# A nanobody against a TIGR00156 family protein

The starting design is a nanobody that meets its target, a TIGR00156 family protein from Enterobacteriaceae, mainly through CDR3. No experimental measurements are used, so all structures and binding effects are computed predictions.

Target: MVSSVEQPGYVQGGFTGPAPTQTSVSQAKKQWDDAWVVLEGNIIRQVGHELYEFRDSSGTVYVDIDNKYWMGQTASPADKVHIEGEVDRDWDGIKIDVKNIRVMK

Starting nanobody: QVQLQESGGGLVQPGGSLRLSCAASGSISSFDTLGWYRQDPGKGRELVALISNGGSTIYAGSVKGRFTISRDNAKNTVYLEMSSLKPEDTAVYYCNARIYYGYLDYKKFWGQGTQVTVSS

Modelled complex:
């Protein structure tokens, strides 16, 4: 019997079924509309009302972050962020509709 | 809070016609675009038709000449008149609205969907 501590990197415990996995910007751009994506990187500038440019090692993509999802957080371009949301692929372009953002300080 | 509610779906024979309606809880004149999308199970939503606040329209090639989008601001309703229906038009049809703040900087609003089934 293993002690009360699970080994890192093998099993996270609890739910073992399908779960969102971290993707990259380049992989997110290959997904169809409404696909859920999990990204980690930096918000490098604001380009519109609620529109930002997000960057990771694989590229850049526009992200739409409704003010309510910021939850009082702030991020500089140097702050790493974790974002989750849906691909919005439509007749006029692609962006990520962010539903959750966590600034990693 | 914007709510969109579709109606008018159903079962129809090939070659038949249907009129879909989408009622909005607020004034439809406040939206920059209104439109219809459709979706088969396990696939993404595809554009069917759009109408701008100024009345300009865009149609998917597969429905051009058969479907007509229109709007009635007094009734806060957008319509999709569908004619010459084919089995490949079978899908859930969703009403959509957008408010733009700039290029790619918009909010989308969706209805709940209405099923259209074209079957012999």
């Amino acid at each position: 019997m293993v002690s009360s501590v699970e080994q890192p990197g093998y099993v996270q415990g609890g739910f073992t079924g399908p779960a969102p996995t971290q993707t990259s910007v380049s992989q997110a751009k290959k997904q169809w509309d409404d696909a859920w994506v999990v990204l980690e990187g930096n918000i490098i500038r604001q380009v519109g009302h609620e529109l930002y440019e997000f960057r990771d090692s694989s590229g850049t993509v526009y992200v739409d972050i409704d003010n309510k999802y910021w939850m009082g957080q702030t991020a500089s371009p140097a702050d790493k962020v974790h974002i989750e949301g849906e691909v919005d692929r439509d007749w006029d372009g692609i962006k990520i509709d962010v539903k959750n953002i966590r600034v990693m300080k | 809070q914007v709510q969109l509610q579709e109606s008018g779906g159903g079962l129809v024979q090939p070659g038949g016609s249907l009129r879909l309606s989408c009622a909005a809880s607020g004034s439809i004149s406040s939206f920059d675009t209104l439109g219809w999308y459709r979706q088969d199970p396990g696939k993404g939503r595809e554009l069917v038709a759009l109408i701008s606040n100024g009345g300009s329209t865009i149609y998917a090639g597969s429905v051009k000449g058969r479907f007509t989008i229109s709007r009635d601001n007094a009734k806060n309703t957008v319509y999709l008149e569908m004619s010459s229906l084919k089995p490949e038009d079978t899908a859930v049809y969703y009403c959509n609205a957008r408010i733009y703040y700039g290029y790619l900087d918009y909010k989308k609003f969706w209805g709940q969907g209405t099923q259209v089934t074209v079957s012999s």

Numbering is sequential along each chain rather than by an antibody scheme.

The site is acidic. Binder R98 forms salt bridges with target D90 and D92, K107 with target D66, and K108 with target D88 and D90. The binder's backbone at L104 and Y106 hydrogen-bonds to target K95, while binder Y101 and D105 lie against the target's H49 loop. From the framework, Y37 contacts target D90, and L47 and L50 rest on target W91.

Each mutant is made from and compared with the parent, the best design so far.

## R98N + D105H

For binding, R98N + D105H is predicted to be detrimental. The mutant has no reliable pose. Asparagine lacks the charge R98 offers target D90 and D92, and histidine may fit poorly where D105 hydrogen-bonds to the backbone of target H49 and E50.

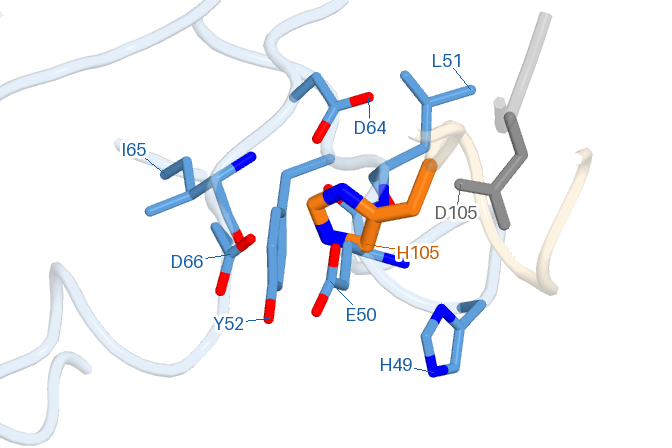
D105H overlaid on the parent's pose near target H49, E50 and D64, with the old side chain gray, the new one orange and target residues blue. The close-ups each come from a single predicted structure, whose polar contacts are dashed; the discussion ignores those that don't recur across predictions.

## R98L + D105Y

Per the model, R98L + D105Y probably impairs recognition of the target. Its placement is uncertain. Leucine cannot form salt bridges, and tyrosine is much bulkier than the aspartate nestled against target G48, H49 and L51. Either could be responsible.

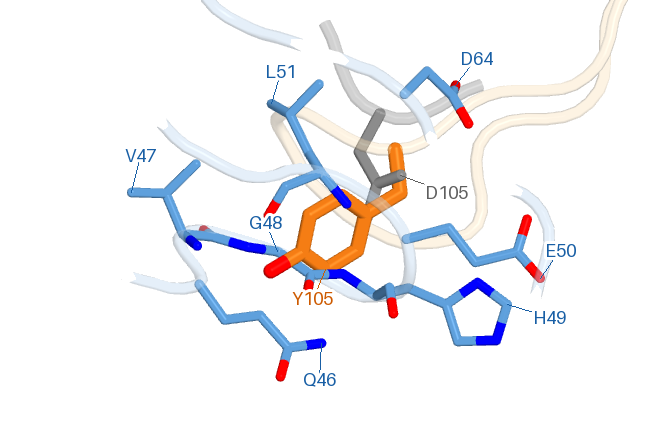
D105Y overlaid on the parent's pose beside target G48, H49 and L51.

## R98Q + Y106F

R98Q + Y106F is expected to make the nanobody bind worse. No dependable complex emerges. Glutamine is polar but uncharged, and phenylalanine lacks the hydroxyl that lets Y106 hydrogen-bond to target D88, so both plausibly weaken pairing with the aspartates.

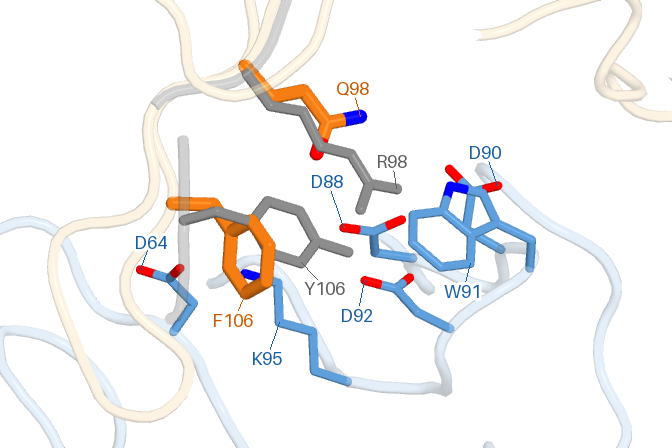
R98Q + Y106F overlaid on the parent's pose near target D88, D90, D92 and K95.

## K107Y

Relative to the parent, K107Y seems to leave predicted complex formation about the same. The salt bridge to target D66 disappears, and tyrosine only grazes target E50. That bridge appears dispensable in this background, and the starting design remains the parent.

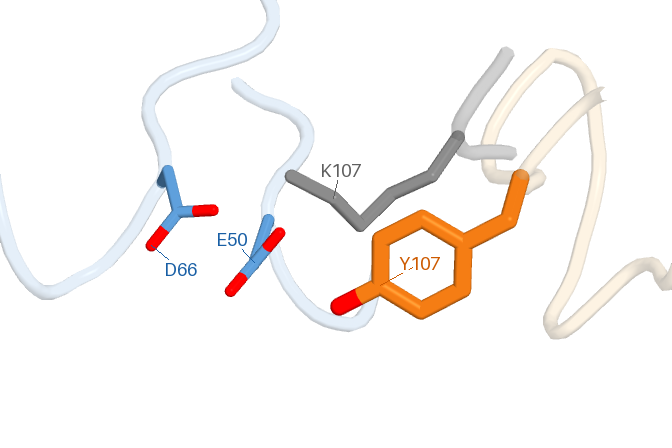
K107Y beside target E50 and D66.

## R98E + L104F

After R98E + L104F, the binder is predicted to hold on more loosely than the parent. The pose is unresolved. Glutamate would bring negative charge toward target D90 and D92, and phenylalanine may crowd the spot where leucine meets target Y62.

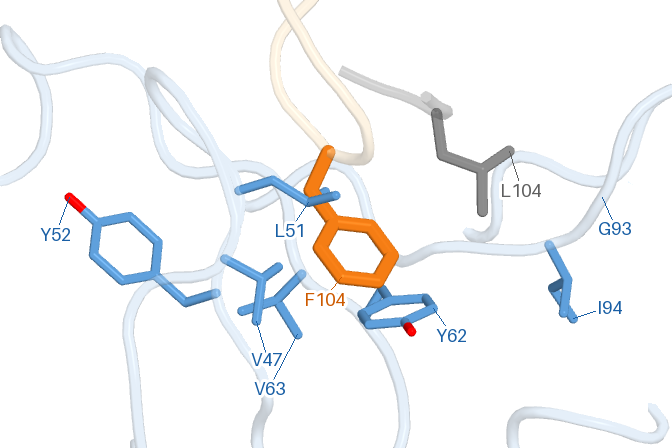
L104F overlaid on the parent's pose near target L51, Y62 and G93.

## Y100P + Y101F

Y100P + Y101F is computed to be detrimental to binding. The model cannot dock it with confidence. Proline removes the side chain that hydrogen-bonds to target D92 and may distort CDR3. Phenylalanine keeps a ring for target H49, but its effect is not isolated.

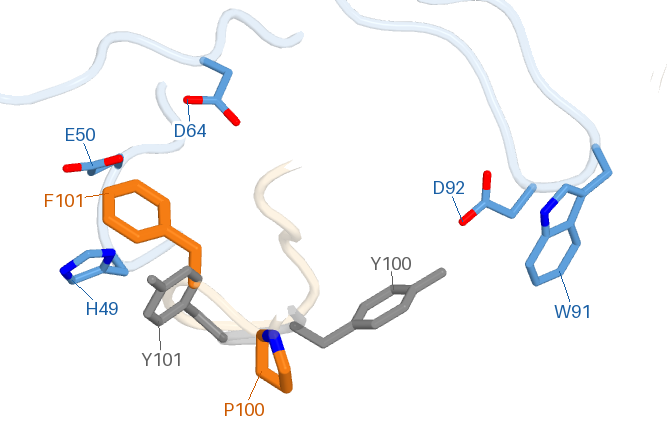
Y100P + Y101F overlaid on the parent's pose near target H49, W91 and D92.

## Y103R + K108R

According to the model, Y103R + K108R probably enhances recognition. R108 keeps the lysine's salt bridges to target D88 and D90 and adds target D33 and D34, as its broad guanidinium group suits clustered carboxylates. R103, like the tyrosine before it, only brushes the target. Binder Y106 now leans on target D88, while Y100 loses its hydrogen bond to target D92.

The contacts suggest R108 as the main contributor, though the replacements come together. Both carry forward into the new parent.

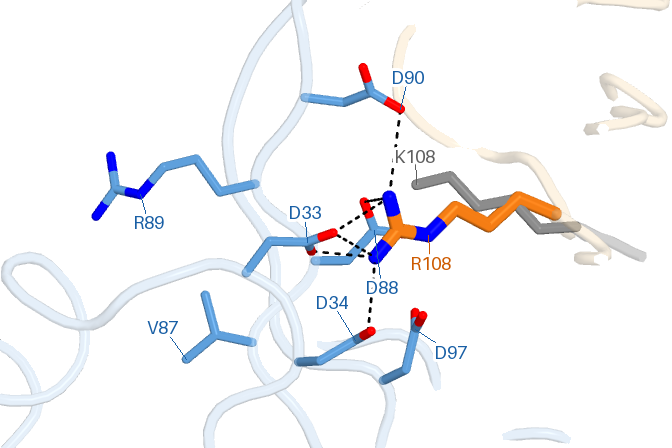
K108R among target D33, D34, D88 and D90.

## Y100S

Y100S is predicted to make the nanobody bind better. The tyrosine only skims target W91 and D92 in the parent, and serine makes no lasting contact. Binder R98, however, now settles against target W91, perhaps because removing the ring gives it room. This mutant becomes the parent.

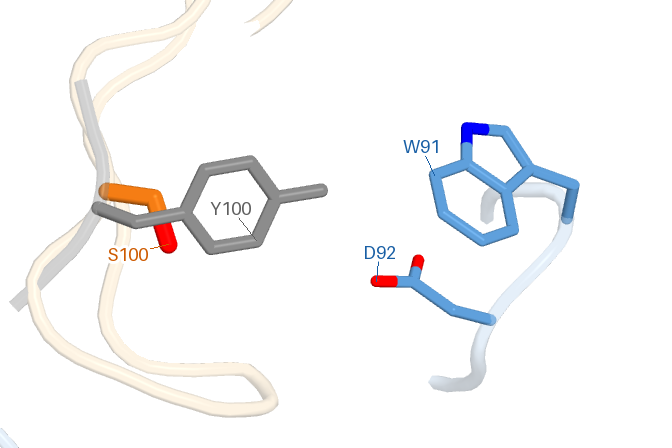
Y100S near target W91 and D92.

## L34M + Y101W

Compared with the parent, L34M + Y101W seems to favor complex formation in the model. Binder position 34, in CDR1, has no persistent target contact with either side chain. W101 lies on target H49 as tyrosine did, and its larger ring may cover it better, although an indirect effect of methionine is possible. Both replacements are kept.

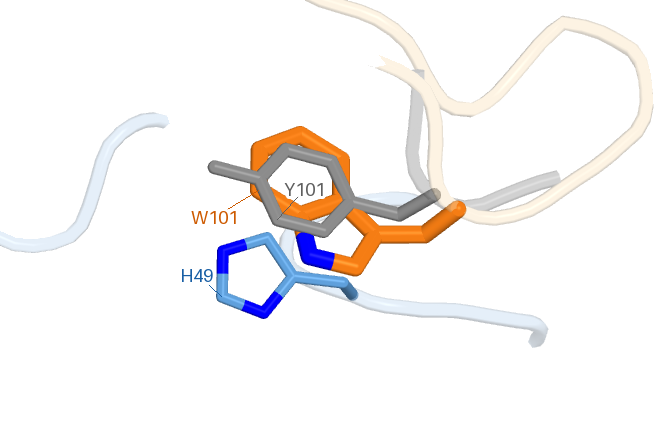
Y101W against target H49.

## R98Y + K107S

With R98Y + K107S, the predicted grip is far looser than the parent's. No trustworthy pose remains. In this parent K107 reaches target E50 and D64 as well as D66, so the mutant withdraws positive charge from both that patch and target D90 and D92.

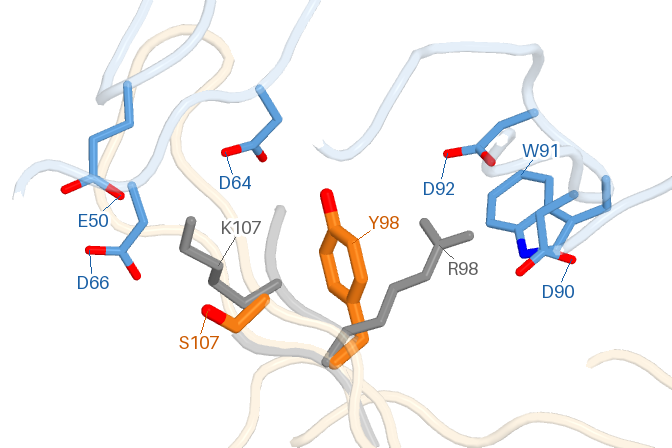
R98Y + K107S overlaid on the parent's pose near target E50, D64, D66, D90 and D92.

## L104I + R108K

For binding, L104I + R108K is predicted to be strongly detrimental. I104 preserves leucine's contacts with target Y62, G93 and K95, but K108 keeps only target D88 and D90, losing D33 and D34. Binder K107 comes to rest on target D64, and binder D105 no longer sits close to that like charge. The lost bridges are the likeliest cause, though isoleucine's branched shape may contribute.

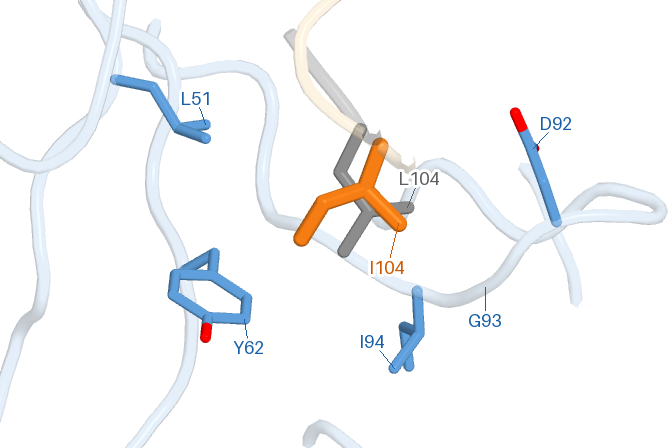
L104I beside target Y62 and G93.

## Y106Q + R108N

Per the model, Y106Q + R108N probably impairs recognition severely. The binder finds no well-defined position. Glutamine lacks the ring that lies against target D88 and K95, and short, neutral asparagine is a poor substitute for arginine in the aspartate cluster.

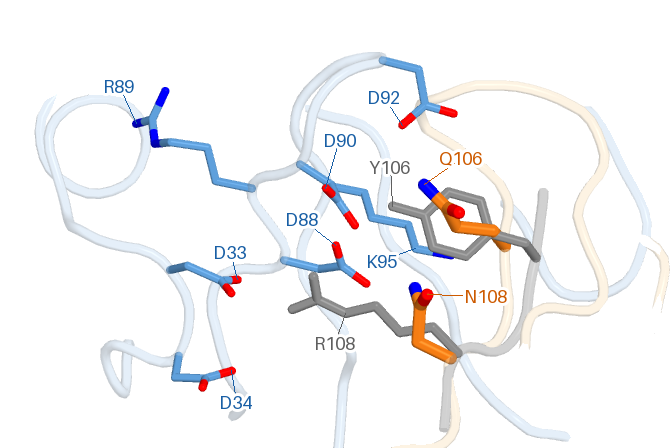
Y106Q + R108N overlaid on the parent's pose near target D33, D34, D88, D90 and K95.

## R98S + D105L

R98S + D105L is expected to make the nanobody bind much worse. Its docking is unreliable. Serine gives up arginine's salt bridges and its reach to target W91, while leucine's side chain cannot hydrogen-bond to the backbone of target H49.

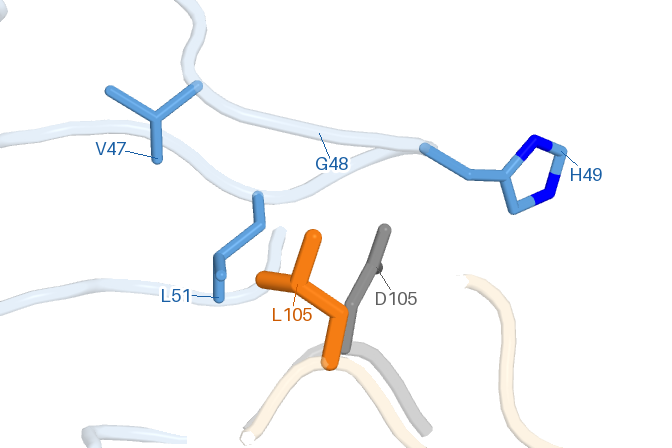
D105L overlaid on the parent's pose beside target G48, H49 and L51.

## I28L + W101R

Relative to the parent, I28L + W101R seems to strongly disfavor predicted complex formation. Binder position 28 makes no steady contact before or after. R101 loses tryptophan's contact with target H49 and finds no new partner. Binder Y37 also stops resting on target D90, and K107 loses its bridge to target D66. This suggests that position 101 needs a ring more than a charge, even on an acidic target.

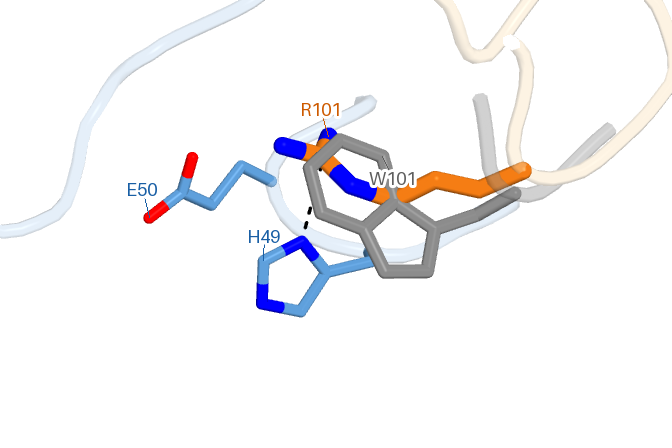
W101R near target H49 and E50.

## D105Y

After D105Y, the binder is modelled as holding on far more loosely than the parent. This replacement alone leaves it without a credible pose. Although D105 sits near the like-charged target D64, its compact shape and hydrogen bond to the target H49 backbone apparently matter more than that repulsion.

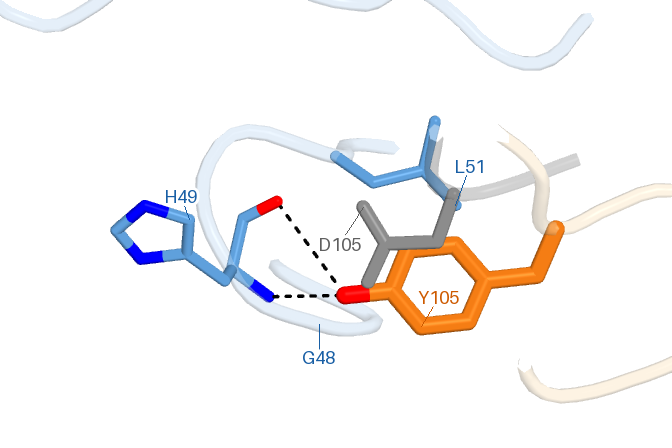
D105Y overlaid on the parent's pose against target G48, H49 and L51.

## R103N + R108S

R103N + R108S is computed to be highly detrimental to binding. The complex is poorly determined. R103 only brushes target L51 and D92, so losing R108's salt bridges is the more plausible cause, though both replacements remove positive charge.

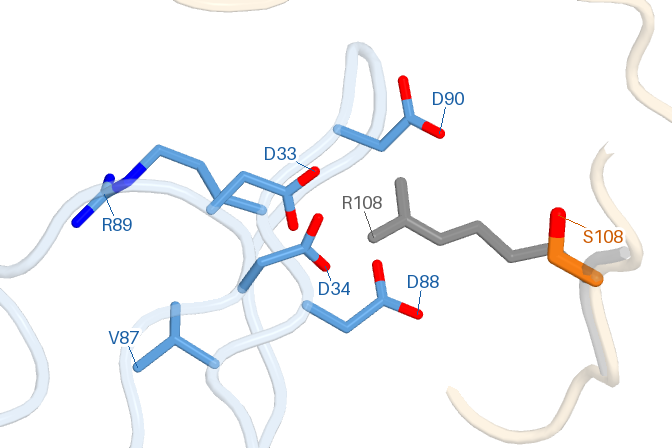
R108S overlaid on the parent's pose near target D33, D34, D88 and D90.

## Y106M + K107N

In the model, Y106M + K107N probably impairs recognition greatly. No convincing pose is found. Methionine lacks tyrosine's ring and its hydroxyl for target D88, and asparagine cannot form salt bridges with target E50, D64 and D66. Their separate effects are unknown.

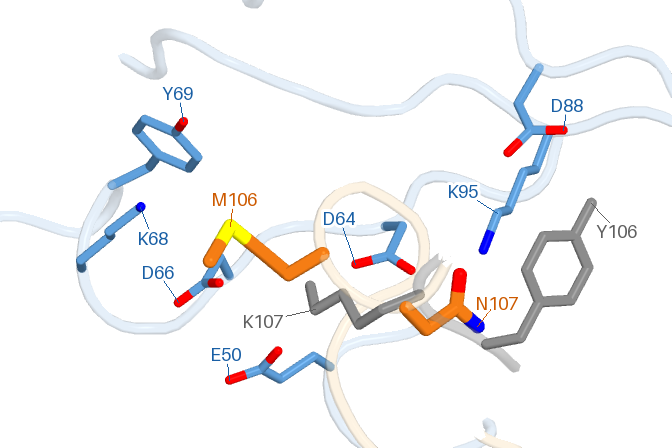
Y106M + K107N overlaid on the parent's pose near target E50, D64, D66, D88 and K95.

## The final design

The best design carries L34M + Y100S + Y101W + Y103R + K108R. It is predicted to bind far better than the start, with moderate confidence in the interface.

Final nanobody: QVQLQESGGGLVQPGGSLRLSCAASGSISSFDTMGWYRQDPGKGRELVALISNGGSTIYAGSVKGRFTISRDNAKNTVYLEMSSLKPEDTAVYYCNARISWGRLDYKRFWGQGTQVTVSS

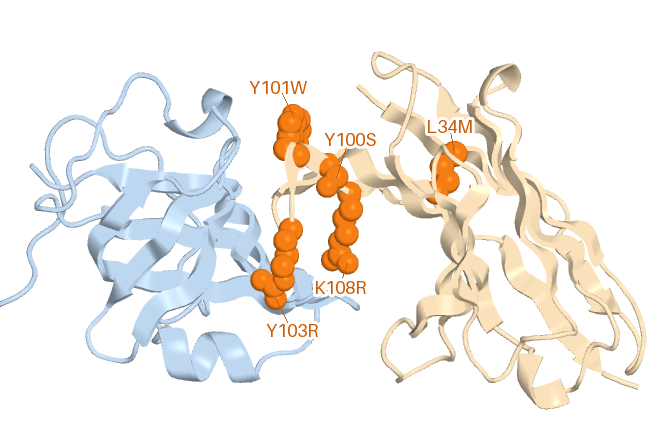
The final complex, with the target pale blue, the binder pale orange and side chains that differ from the start as orange spheres.

## What the target wants

The predictions favor positive charges placed directly against the target's acidic clusters. These are arginine at binder position 108 for target D33, D34, D88 and D90, and arginine at 98 for target D90 and D92. Every mutant that replaces either arginine fares worse, though each also carries another replacement. Binder K107 serves target E50, D64 and D66, but tyrosine is tolerated there in the starting design.

Between these charges, the favored CDR3 has a small residue at 100, a large aromatic at 101 for target H49, and a compact aspartate at 105 for the same loop. It retains L104 and Y106, whose backbone hydrogen-bonds to target K95 and whose side chains meet target Y62 and D88, respectively. Framework Y37, R45 and L50 add support at target D90, D34 and W91.

The predictions argue against bulk at binder position 105, neutral or acidic residues at 98, shorter side chains at 108, and trading the ring at 101 for a charge.